User: What is the target, and where does the antibody sit on it?

Target: MGQVTRITVDPNMCGGRPCIRGLRVRVKDVLEMLASGMTREEILKDFPYLETEDITATLEYAAMQVDHPILQAA

Starting antibody Fv: VH: QVQLQQSGAELVKPGASVKLSCTPSGFTVTDLFIQWVKQRPEQGLEWIGRIDAFYDFSKYDPKFQGKATITADTSSNTAYLQLSSLTSEDTAVYYCASPSDDYAPFGPFEYWGQGTTVTVSS VL: DIEMTQSPSSLGVSVGEKVTMSCKSSQNIGEGVYSSKRLAWYQQKPGQSPKLLIYWASTRYSGVPDRFTGTGSGTDFTLTISSVKAEDLAVYYCQQRIRSPITFGAGTKLELK

Modelled complex:
């Protein structure tokens, strides 16, 4: 997978959570909008400073973040 | 503790305009998504719109397009609601509200101002 | 727009009673276990600003007593007060935040019999 360059982490922004290009929009916010049934078009109308590629980047980032074994302490 | 301090009550004539203010303490206005909510006497809550002061972008309920203008001034750390062409239907309490910084665009309205009463009388 | 329909519009109660009130949305707010269900409940006492009670359908805001319980998913949501106190007499509003314009229900007024 290619590196996702649109996702930024800054301890002084968004509570240190992953954000889009230093904007005050978290990866979590975009993912939750998609999960609620919003289209990319609807998201961009509500946040016109986002780009279509930002939405793709959040999905790629999330896929990378969950690509690991789940280990349970027993 | 975050507080949203609103301007005082307004008694205005039909056809006039009024500009209401909302000043956060504990945060800068660019850290918040300031929302405006209308409540007519003995009626429910209506969302007017919000401002993202960091990017100078306002989103409105279409019902308030042309009636309401939401702005912010970073130098005074204040958000504003301007209501134009006032009629008796604009008599209401107007609240500003905000999610916390951690819930930026989609958080519940955690902080509420005390409300500003606008009375439009002839 | 997503319409939020609350029922009943008013409800007479005695102190100590269990009460429930309904909020129904015209569109799905979220059904999955992992959904944040952007549905909130606010309490507004006479002459006061609204106060946040419940967010994400079932999460109590800090300082809210455990007698207040939010439940629901999809289009059907409920606020329950397990044992009403006199200070709970207020109007309760539900709110969706999944799509602009943000919309509130018309409110359920809780008053003494």
């Amino acid at each position: 997978m290619g590196q996702v360059t649109r996702i930024t982490v800054d301890p002084n922004m968004c509570g240190g959570r992953p954000c889009i290009r230093g904007l005050r929009v978290r990866v979590k916010d975009v993912l939750e909008m998609l999960a609620s049934g919003m289209t990319r078009e609807e998201i961009l109308k509500d946040f016109p400073y986002l780009e279509t590629e930002d939405i793709t980047a959040t999905l790629e980032y999330a896929a990378m973040q969950v690509d690991h074994p789940i280990l349970q302490a027993a | 503790q975050v507080q949203l301090q609103q301007s005082g009550a307004e008694l205005v004539k039909p056809g006039a305009s009024v500009k209401l203010s909302c000043t956060p303490s504990g945060f800068t206005v660019t850290d918040l998504f300031i929302q405006w909510v209308k409540q007519r006497p003995e009626q429910g809550l209506e969302w007017i719109g919000r401002i993202d002061a960091f990017y100078d972008f306002s989103k409105y309920d279409p019902k308030f397009q042309g009636k309401a203008t939401i702005t912010a001034d970073t130098s005074s750390n204040t958000a504003y609601l301007q209501l134009s062409s006032l009629t008796s239907e604009d008599t209401a309490v107007y609240y500003c509200a905000s999610p916390s910084d951690d819930y930026a665009p989609f958080g519940p309205f955690e902080y509420w101002g005390q409300g500003t009463t606008v009375t439009v009388s002839s | 727009d997503i319409e939020m329909t609350q029922s009943p519009s008013s409800l007479g109660v005695s102190v100590g009673e269990k009460v429930t009130m309904s909020c129904k949305s015209s569109q799905n707010i979220g059904e999955g276990v992992y959904s944040s269900k952007r549905l909130a409940w606010y309490q507004q006492k006479p002459g006061q600003s609204p106060k946040l009670l419940i967010y994400w359908a079932s999460t109590r805001y800090s300082g809210v007593p455990d007698r207040f319980t939010g439940t629901g998913s999809g289009t059907d949501f409920t606020l329950t007060i397990s044992s009403v106190k006199a200070e709970d007499l207020a109007v309760y509003y539900c709110q969706q935040r999944i799509r602009s314009p943000i919309t509130f229900g018309a409110g359920t007024k809780l008053e003494l019999k």

Model: It is a bacterial DUF433 domain-containing protein. The site combines loops carrying R24, R26, F47 and Y49 with helices carrying E32, M33 and D46. Antibody residues are marked HC (heavy chain) or LC (light chain), unmarked residues are the target's, and numbering is sequential along each chain. All structures and binding outcomes here are predictions, with no measured affinities behind them.

User: HC K59, in CDR-H2, forms a salt bridge with D46. What does HC K59I do?

Model: The ranking is unchanged. Isoleucine only grazes D46, but LC S100 gains a hydrogen bond to that residue, which may compensate.

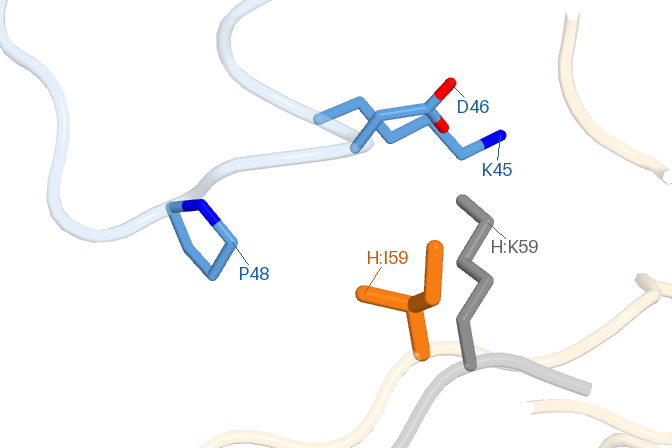
HC K59I near K45, D46 and P48, with the old side chain gray, the new one orange and target residues blue. The close-ups each come from a single predicted structure, whose polar contacts are dashed; the text follows the consensus of the predictions, so the two can differ.

User: HC Y103, in CDR-H3, brushes R26. What about HC Y103M?

Model: Computed binding holds steady. Methionine makes equally little contact with R26.

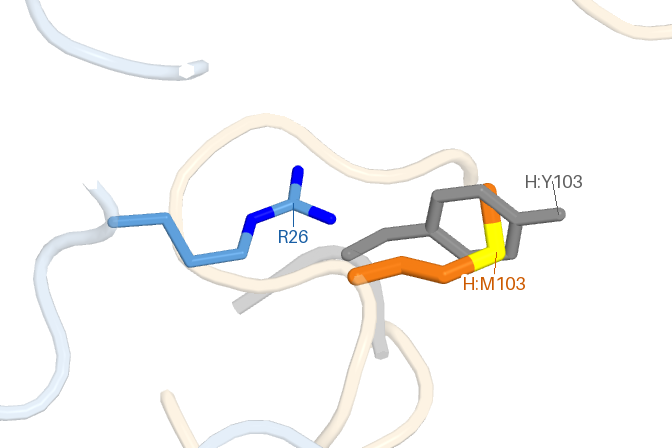
HC Y103M beside R26.

User: LC R99, in CDR-L3, lightly touches the target's S36, G37, M38 and E42. How does LC R99D fare?

Model: It underperforms in silico. The variant cannot be placed reliably on the target, so its contacts are unknown. Repulsion between aspartate and E42 is a plausible cause.

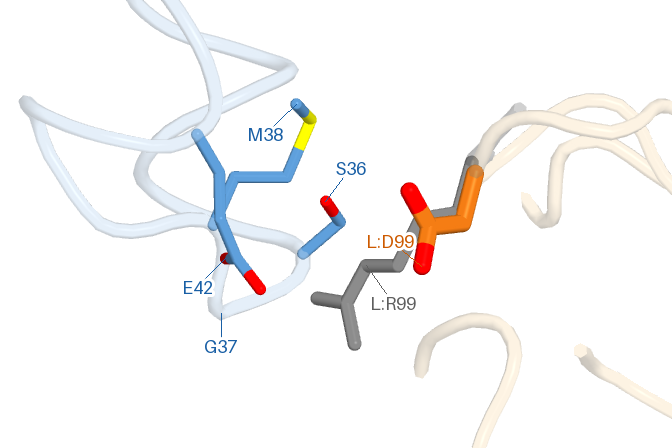
LC R99D laid onto the earlier design's pose, near the target's S36, G37, M38 and E42.

User: LC S36, in CDR-L1, hydrogen-bonds to E32. What happens with LC S36M?

Model: It ranks about level. Methionine rests against E32, apparently making up for the lost hydrogen bond.

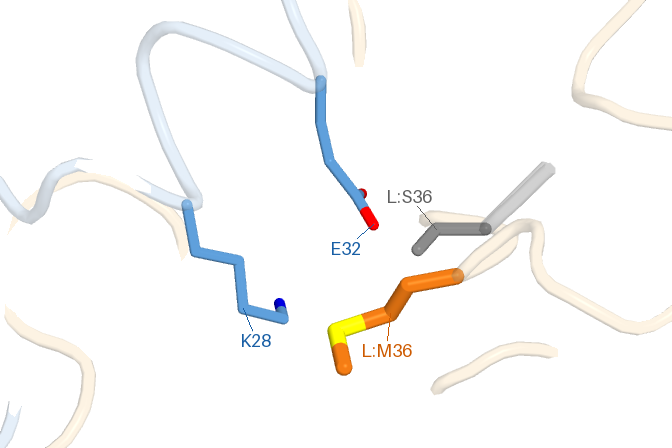
LC S36M with K28 and E32.

User: And HC T30I, where the CDR-H1 threonine just reaches R24?

Model: The calculation shows no preference. Isoleucine has no lasting target contact, suggesting a peripheral position. HC D31 now leans on R24 and HC R50 hydrogen-bonds to the D46 backbone, without evident benefit.

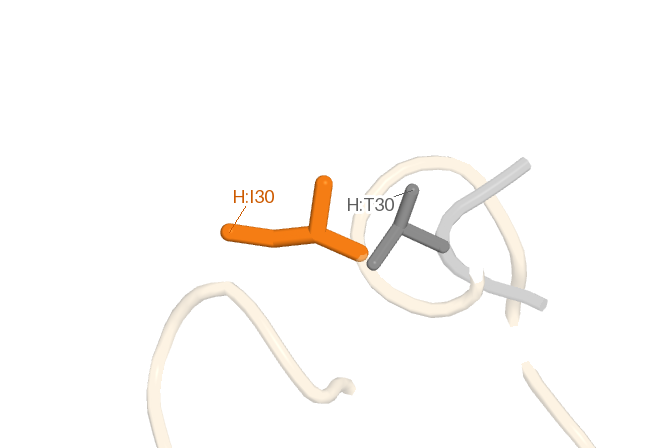
HC T30I, with no target residue close enough to show.

User: Its neighbor HC D31 also skims R24. What about HC D31G?

Model: Computed binding stays much the same. Glycine still skims R24, so the carboxylate seems to contribute little.

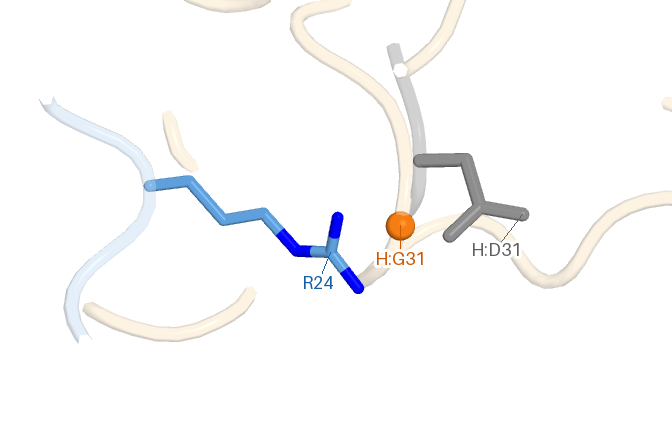
HC D31G beside R24.

User: HC Y55, in CDR-H2, lies against L23 and Y49. What does HC Y55F give?

Model: A similar rank. Phenylalanine keeps both contacts, so the hydroxyl looks dispensable. Added hydrogen bonds, from HC D102 to the G15 backbone and LC S36 to K28, bring no clear advantage.

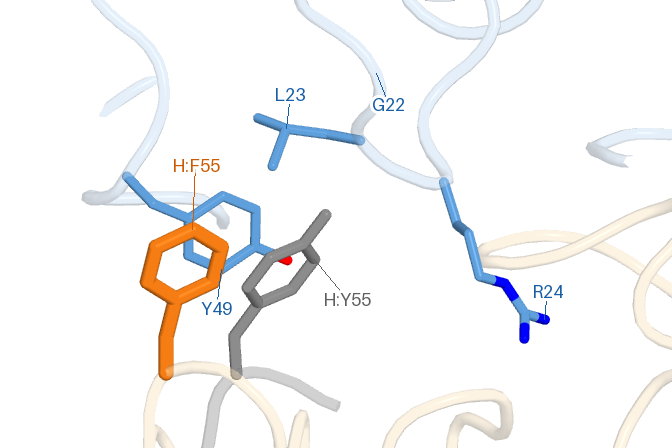
HC Y55F among G22, L23, R24 and Y49.

User: HC A104, in CDR-H3, has faint contact with R24. How about HC A104Q?

Model: It performs comparably in silico. Glutamine approaches R24, R26 and D29 without engaging them firmly. The light chain gains polar contacts with K28, D29 and D46, while HC F106 loses D29, perhaps an even trade.

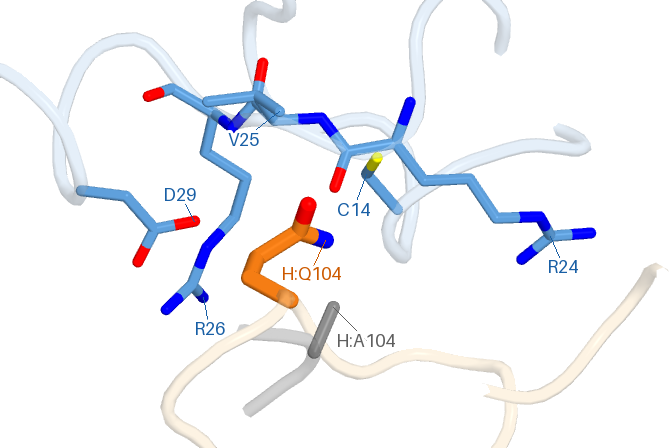
HC A104Q near C14, R24, V25, R26 and D29.

User: What if the tyrosine brushing R26 is changed by HC Y103F?

Model: The rank hardly moves. Phenylalanine makes no consistent target contact, again suggesting that the tyrosine does little.

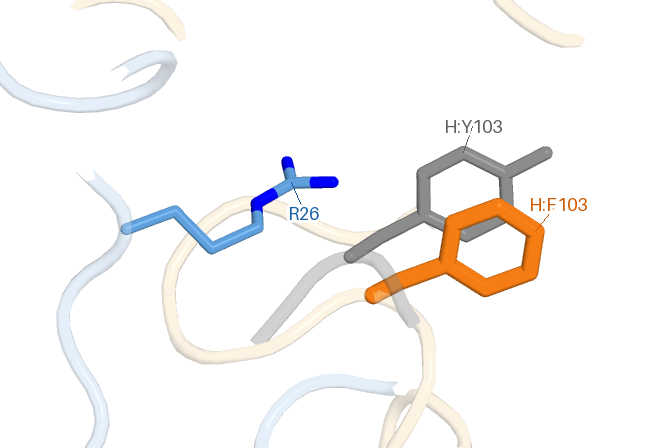
HC Y103F with R26.

User: LC I98, in CDR-L3, grazes the target's S36 and M38. What does LC I98L do?

Model: It is neither favored nor disfavored. Leucine settles against the target's S36, and HC R50 hydrogen-bonds to the D46 backbone. A small polar serine probably offers leucine little hydrophobic surface.

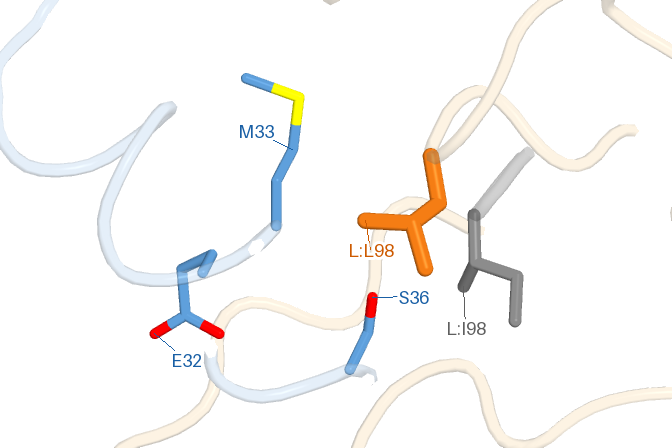
LC I98L near the target's E32, M33 and S36.

User: And LC I98M, at the same lightly touching position?

Model: Computed binding is essentially unchanged. Methionine also meets the target's S36, while HC D31 and HC D102 pick up R24 and the G15 backbone, respectively. These hydrophobic side chains seem interchangeable here.

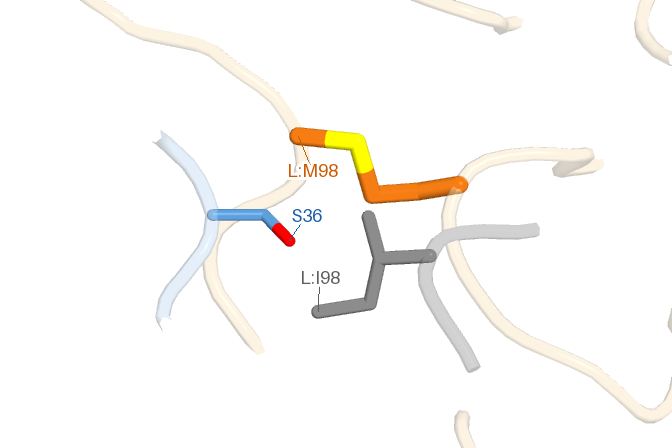
LC I98M beside the target's S36.

User: What about LC S36N, replacing the serine that hydrogen-bonds to E32?

Model: It ranks alongside the starting design, which is still the best design so far. Asparagine preserves the bond, a likely reason. LC I98 gains packing with the target's S36, and HC D52 loses packing with Y49.

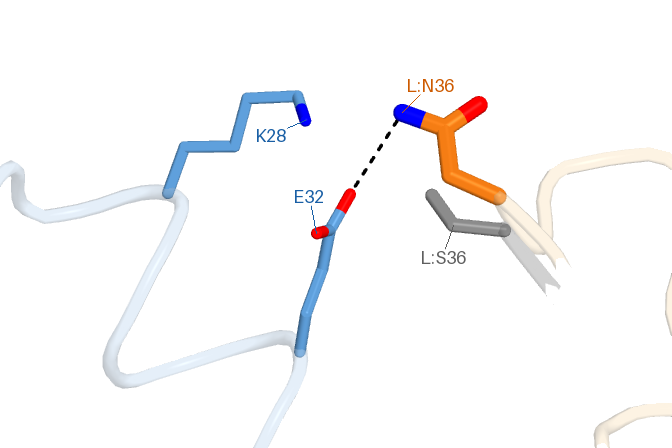
LC S36N with K28 and E32.

User: HC Y103 brushes R26, and HC P105 sits against F47. How does HC Y103E+P105A do?

Model: This variant outperforms the start in silico and becomes the best design so far. Glutamate forms salt bridges with R17 and R26, and alanine keeps the F47 contact. HC R50 also meets F47, and the HC D102 backbone hydrogen-bonds to R17.

Charge pairing could explain why methionine and phenylalanine made no difference at HC 103, but removing proline may also let the loop adjust. Neither substitution is tested alone, so the credit stays with the pair.

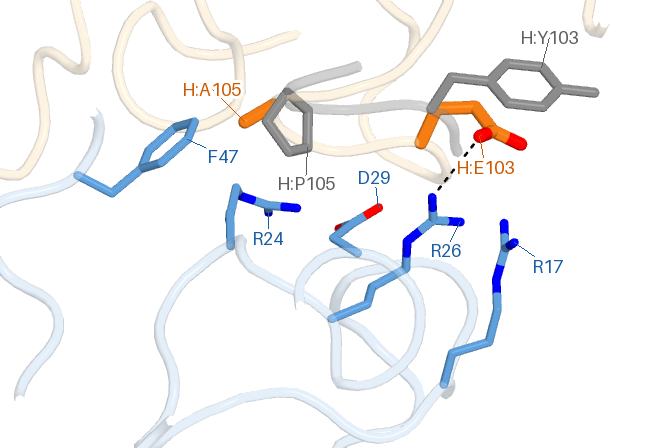
HC Y103E+P105A among R17, R24, R26, D29 and F47.

User: HC F33, in CDR-H1, rests on R24. What does adding HC F33Y do?

Model: Computed binding goes up, and the substitution is carried forward. Tyrosine keeps the R24 packing, reaches F47 and hydrogen-bonds to the R24 backbone. Its hydroxyl probably helps by anchoring the ring to the target's main chain. Meanwhile, HC R50 trades F47 for a salt bridge with D46, and HC E103 loses its bridge to R17.

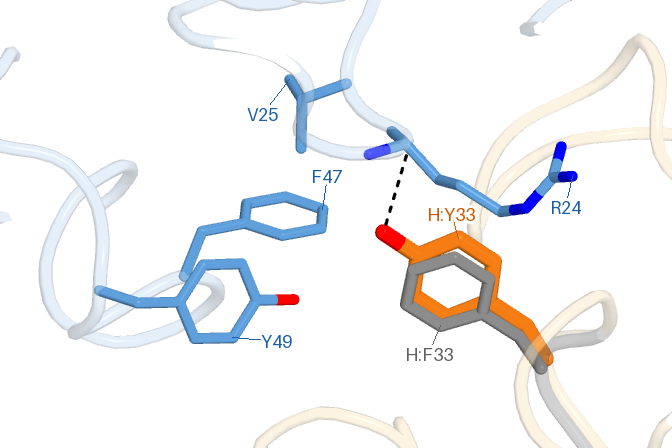
HC F33Y with R24, V25, F47 and Y49.

User: LC E31, in CDR-L1, has no persistent target contact. What about LC E31G?

Model: It ranks lower than the best design so far and is dropped. Glycine makes no regular contact either, so the effect is presumably indirect, perhaps through a looser loop or the missing negative charge. LC R38 comes near the like-charged R26, HC Y33 loses F47, and HC R50 exchanges its D46 salt bridge for a backbone hydrogen bond.

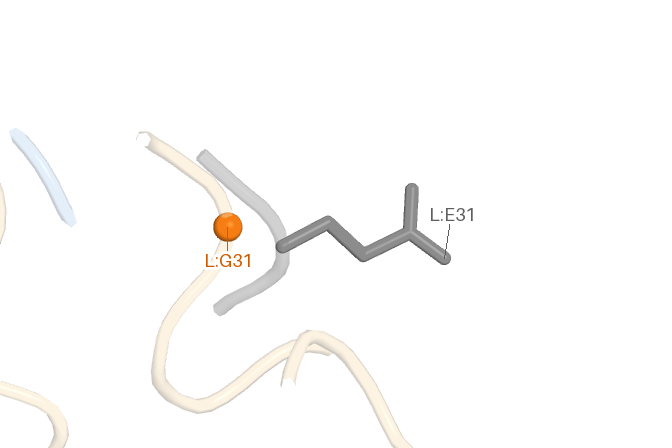
LC E31G, with no target residue within drawing range.

User: HC Y33 contacts F47 and R24, including the R24 backbone. LC R99 now bridges to E42, lies against M38 and hydrogen-bonds to the target's S36 backbone. What happens with HC Y33F + LC R99Q?

Model: The calculation disfavors the pair, so neither is kept. Phenylalanine retains only R24 packing, and glutamine only M38 packing. The HC R50 bridge to D46 and the HC D102 backbone bond to R26 disappear, and LC R38 nears R26.

Undoing HC F33Y probably costs something, given its earlier gain. Losing the arginine may too, as LC R99D suggests, but this variant cannot separate the effects.

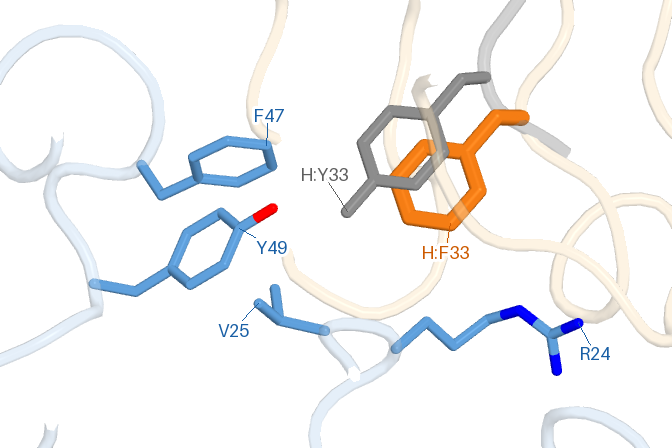
The HC Y33F substitution with R24, V25, F47 and Y49.

User: HC Y55 still lies against L23 and Y49. How does HC Y55N fare?

Model: It ranks higher, making it the best design so far. Asparagine keeps both contacts and hydrogen-bonds to the L23 backbone. HC F54 gains packing with M13 and R24, and HC K59 with D46. Some contacts go: HC Y33 with F47, HC D52 packing with Y49, and HC D102 with the G15 backbone.

Since phenylalanine was neutral here, the gain likely comes from a compact amide that reaches the backbone and may let the loop settle closer.

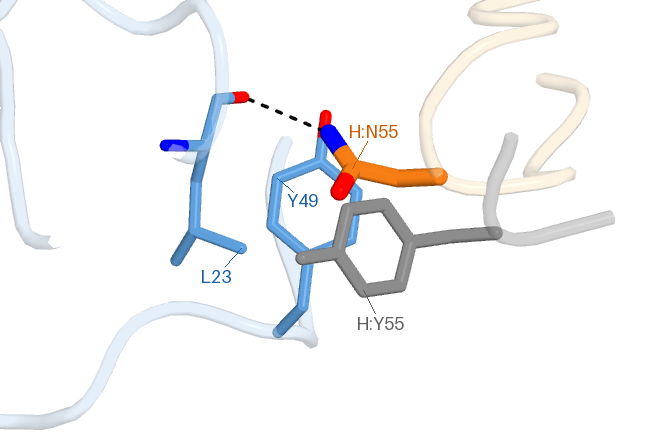
HC Y55N with L23 and Y49.

User: And LC E31G on this design, where the glutamate still has no stable target contact?

Model: Computed binding goes down, so the glutamate stays. Glycine remains clear of the target, and LC R99 loses its salt bridge with E42. Different contacts suffer in the two backgrounds, so the contacts offer no single explanation.

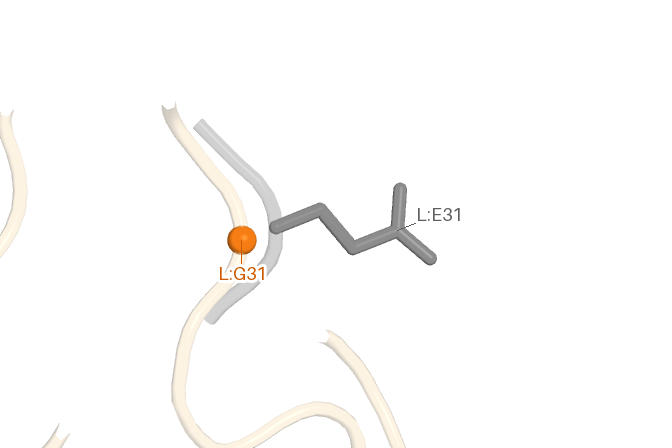
LC E31G in the HC N55 background, with no target residue near enough to draw.

User: Which design is best overall?

Model: The one with HC F33Y+Y55N+Y103E+P105A and the original light chain. It ranks far better than the start, though confidence in its predicted interface is only moderate.

Its sequence: VH: QVQLQQSGAELVKPGASVKLSCTPSGFTVTDLYIQWVKQRPEQGLEWIGRIDAFNDFSKYDPKFQGKATITADTSSNTAYLQLSSLTSEDTAVYYCASPSDDEAAFGPFEYWGQGTTVTVSS VL: DIEMTQSPSSLGVSVGEKVTMSCKSSQNIGEGVYSSKRLAWYQQKPGQSPKLLIYWASTRYSGVPDRFTGTGSGTDFTLTISSVKAEDLAVYYCQQRIRSPITFGAGTKLELK

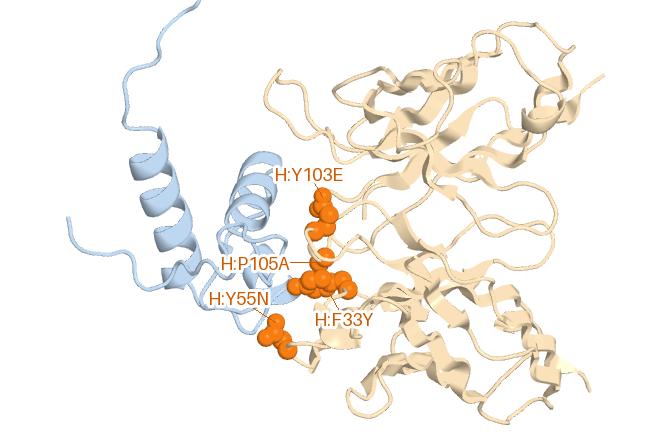
The final complex, with the target pale blue, the binder pale orange and the changed side chains as orange spheres.

User: What does this target want from a binder?

Model: The predictions favor hydrogen bonds to its loop backbone: tyrosine at HC 33 for R24, and asparagine at HC 55 for L23. They also favor an acidic CDR-H3, with HC D102 facing R17 and HC E103 facing R26, the latter supported only together with HC A105.

Nonpolar packing surrounds these bonds: HC F54 on M13, L23 and R24, HC F57 on P48 and Y49, HC A105 on F47, and HC F106 on M33 and F47. The three phenylalanines are never varied, so their importance is inferred from contacts.

On the target's acidic side, the predictions favor arginine at LC 99 near E42. HC K59 and LC S36 meet D46 and E32 but tolerate the replacements tried. Extra hydrophobic contact at LC 98 brings no computed gain. The changes to avoid are an acid at LC 99, loss of the HC Y33 hydroxyl, and glycine at LC 31, even though that position makes no steady contact with the target.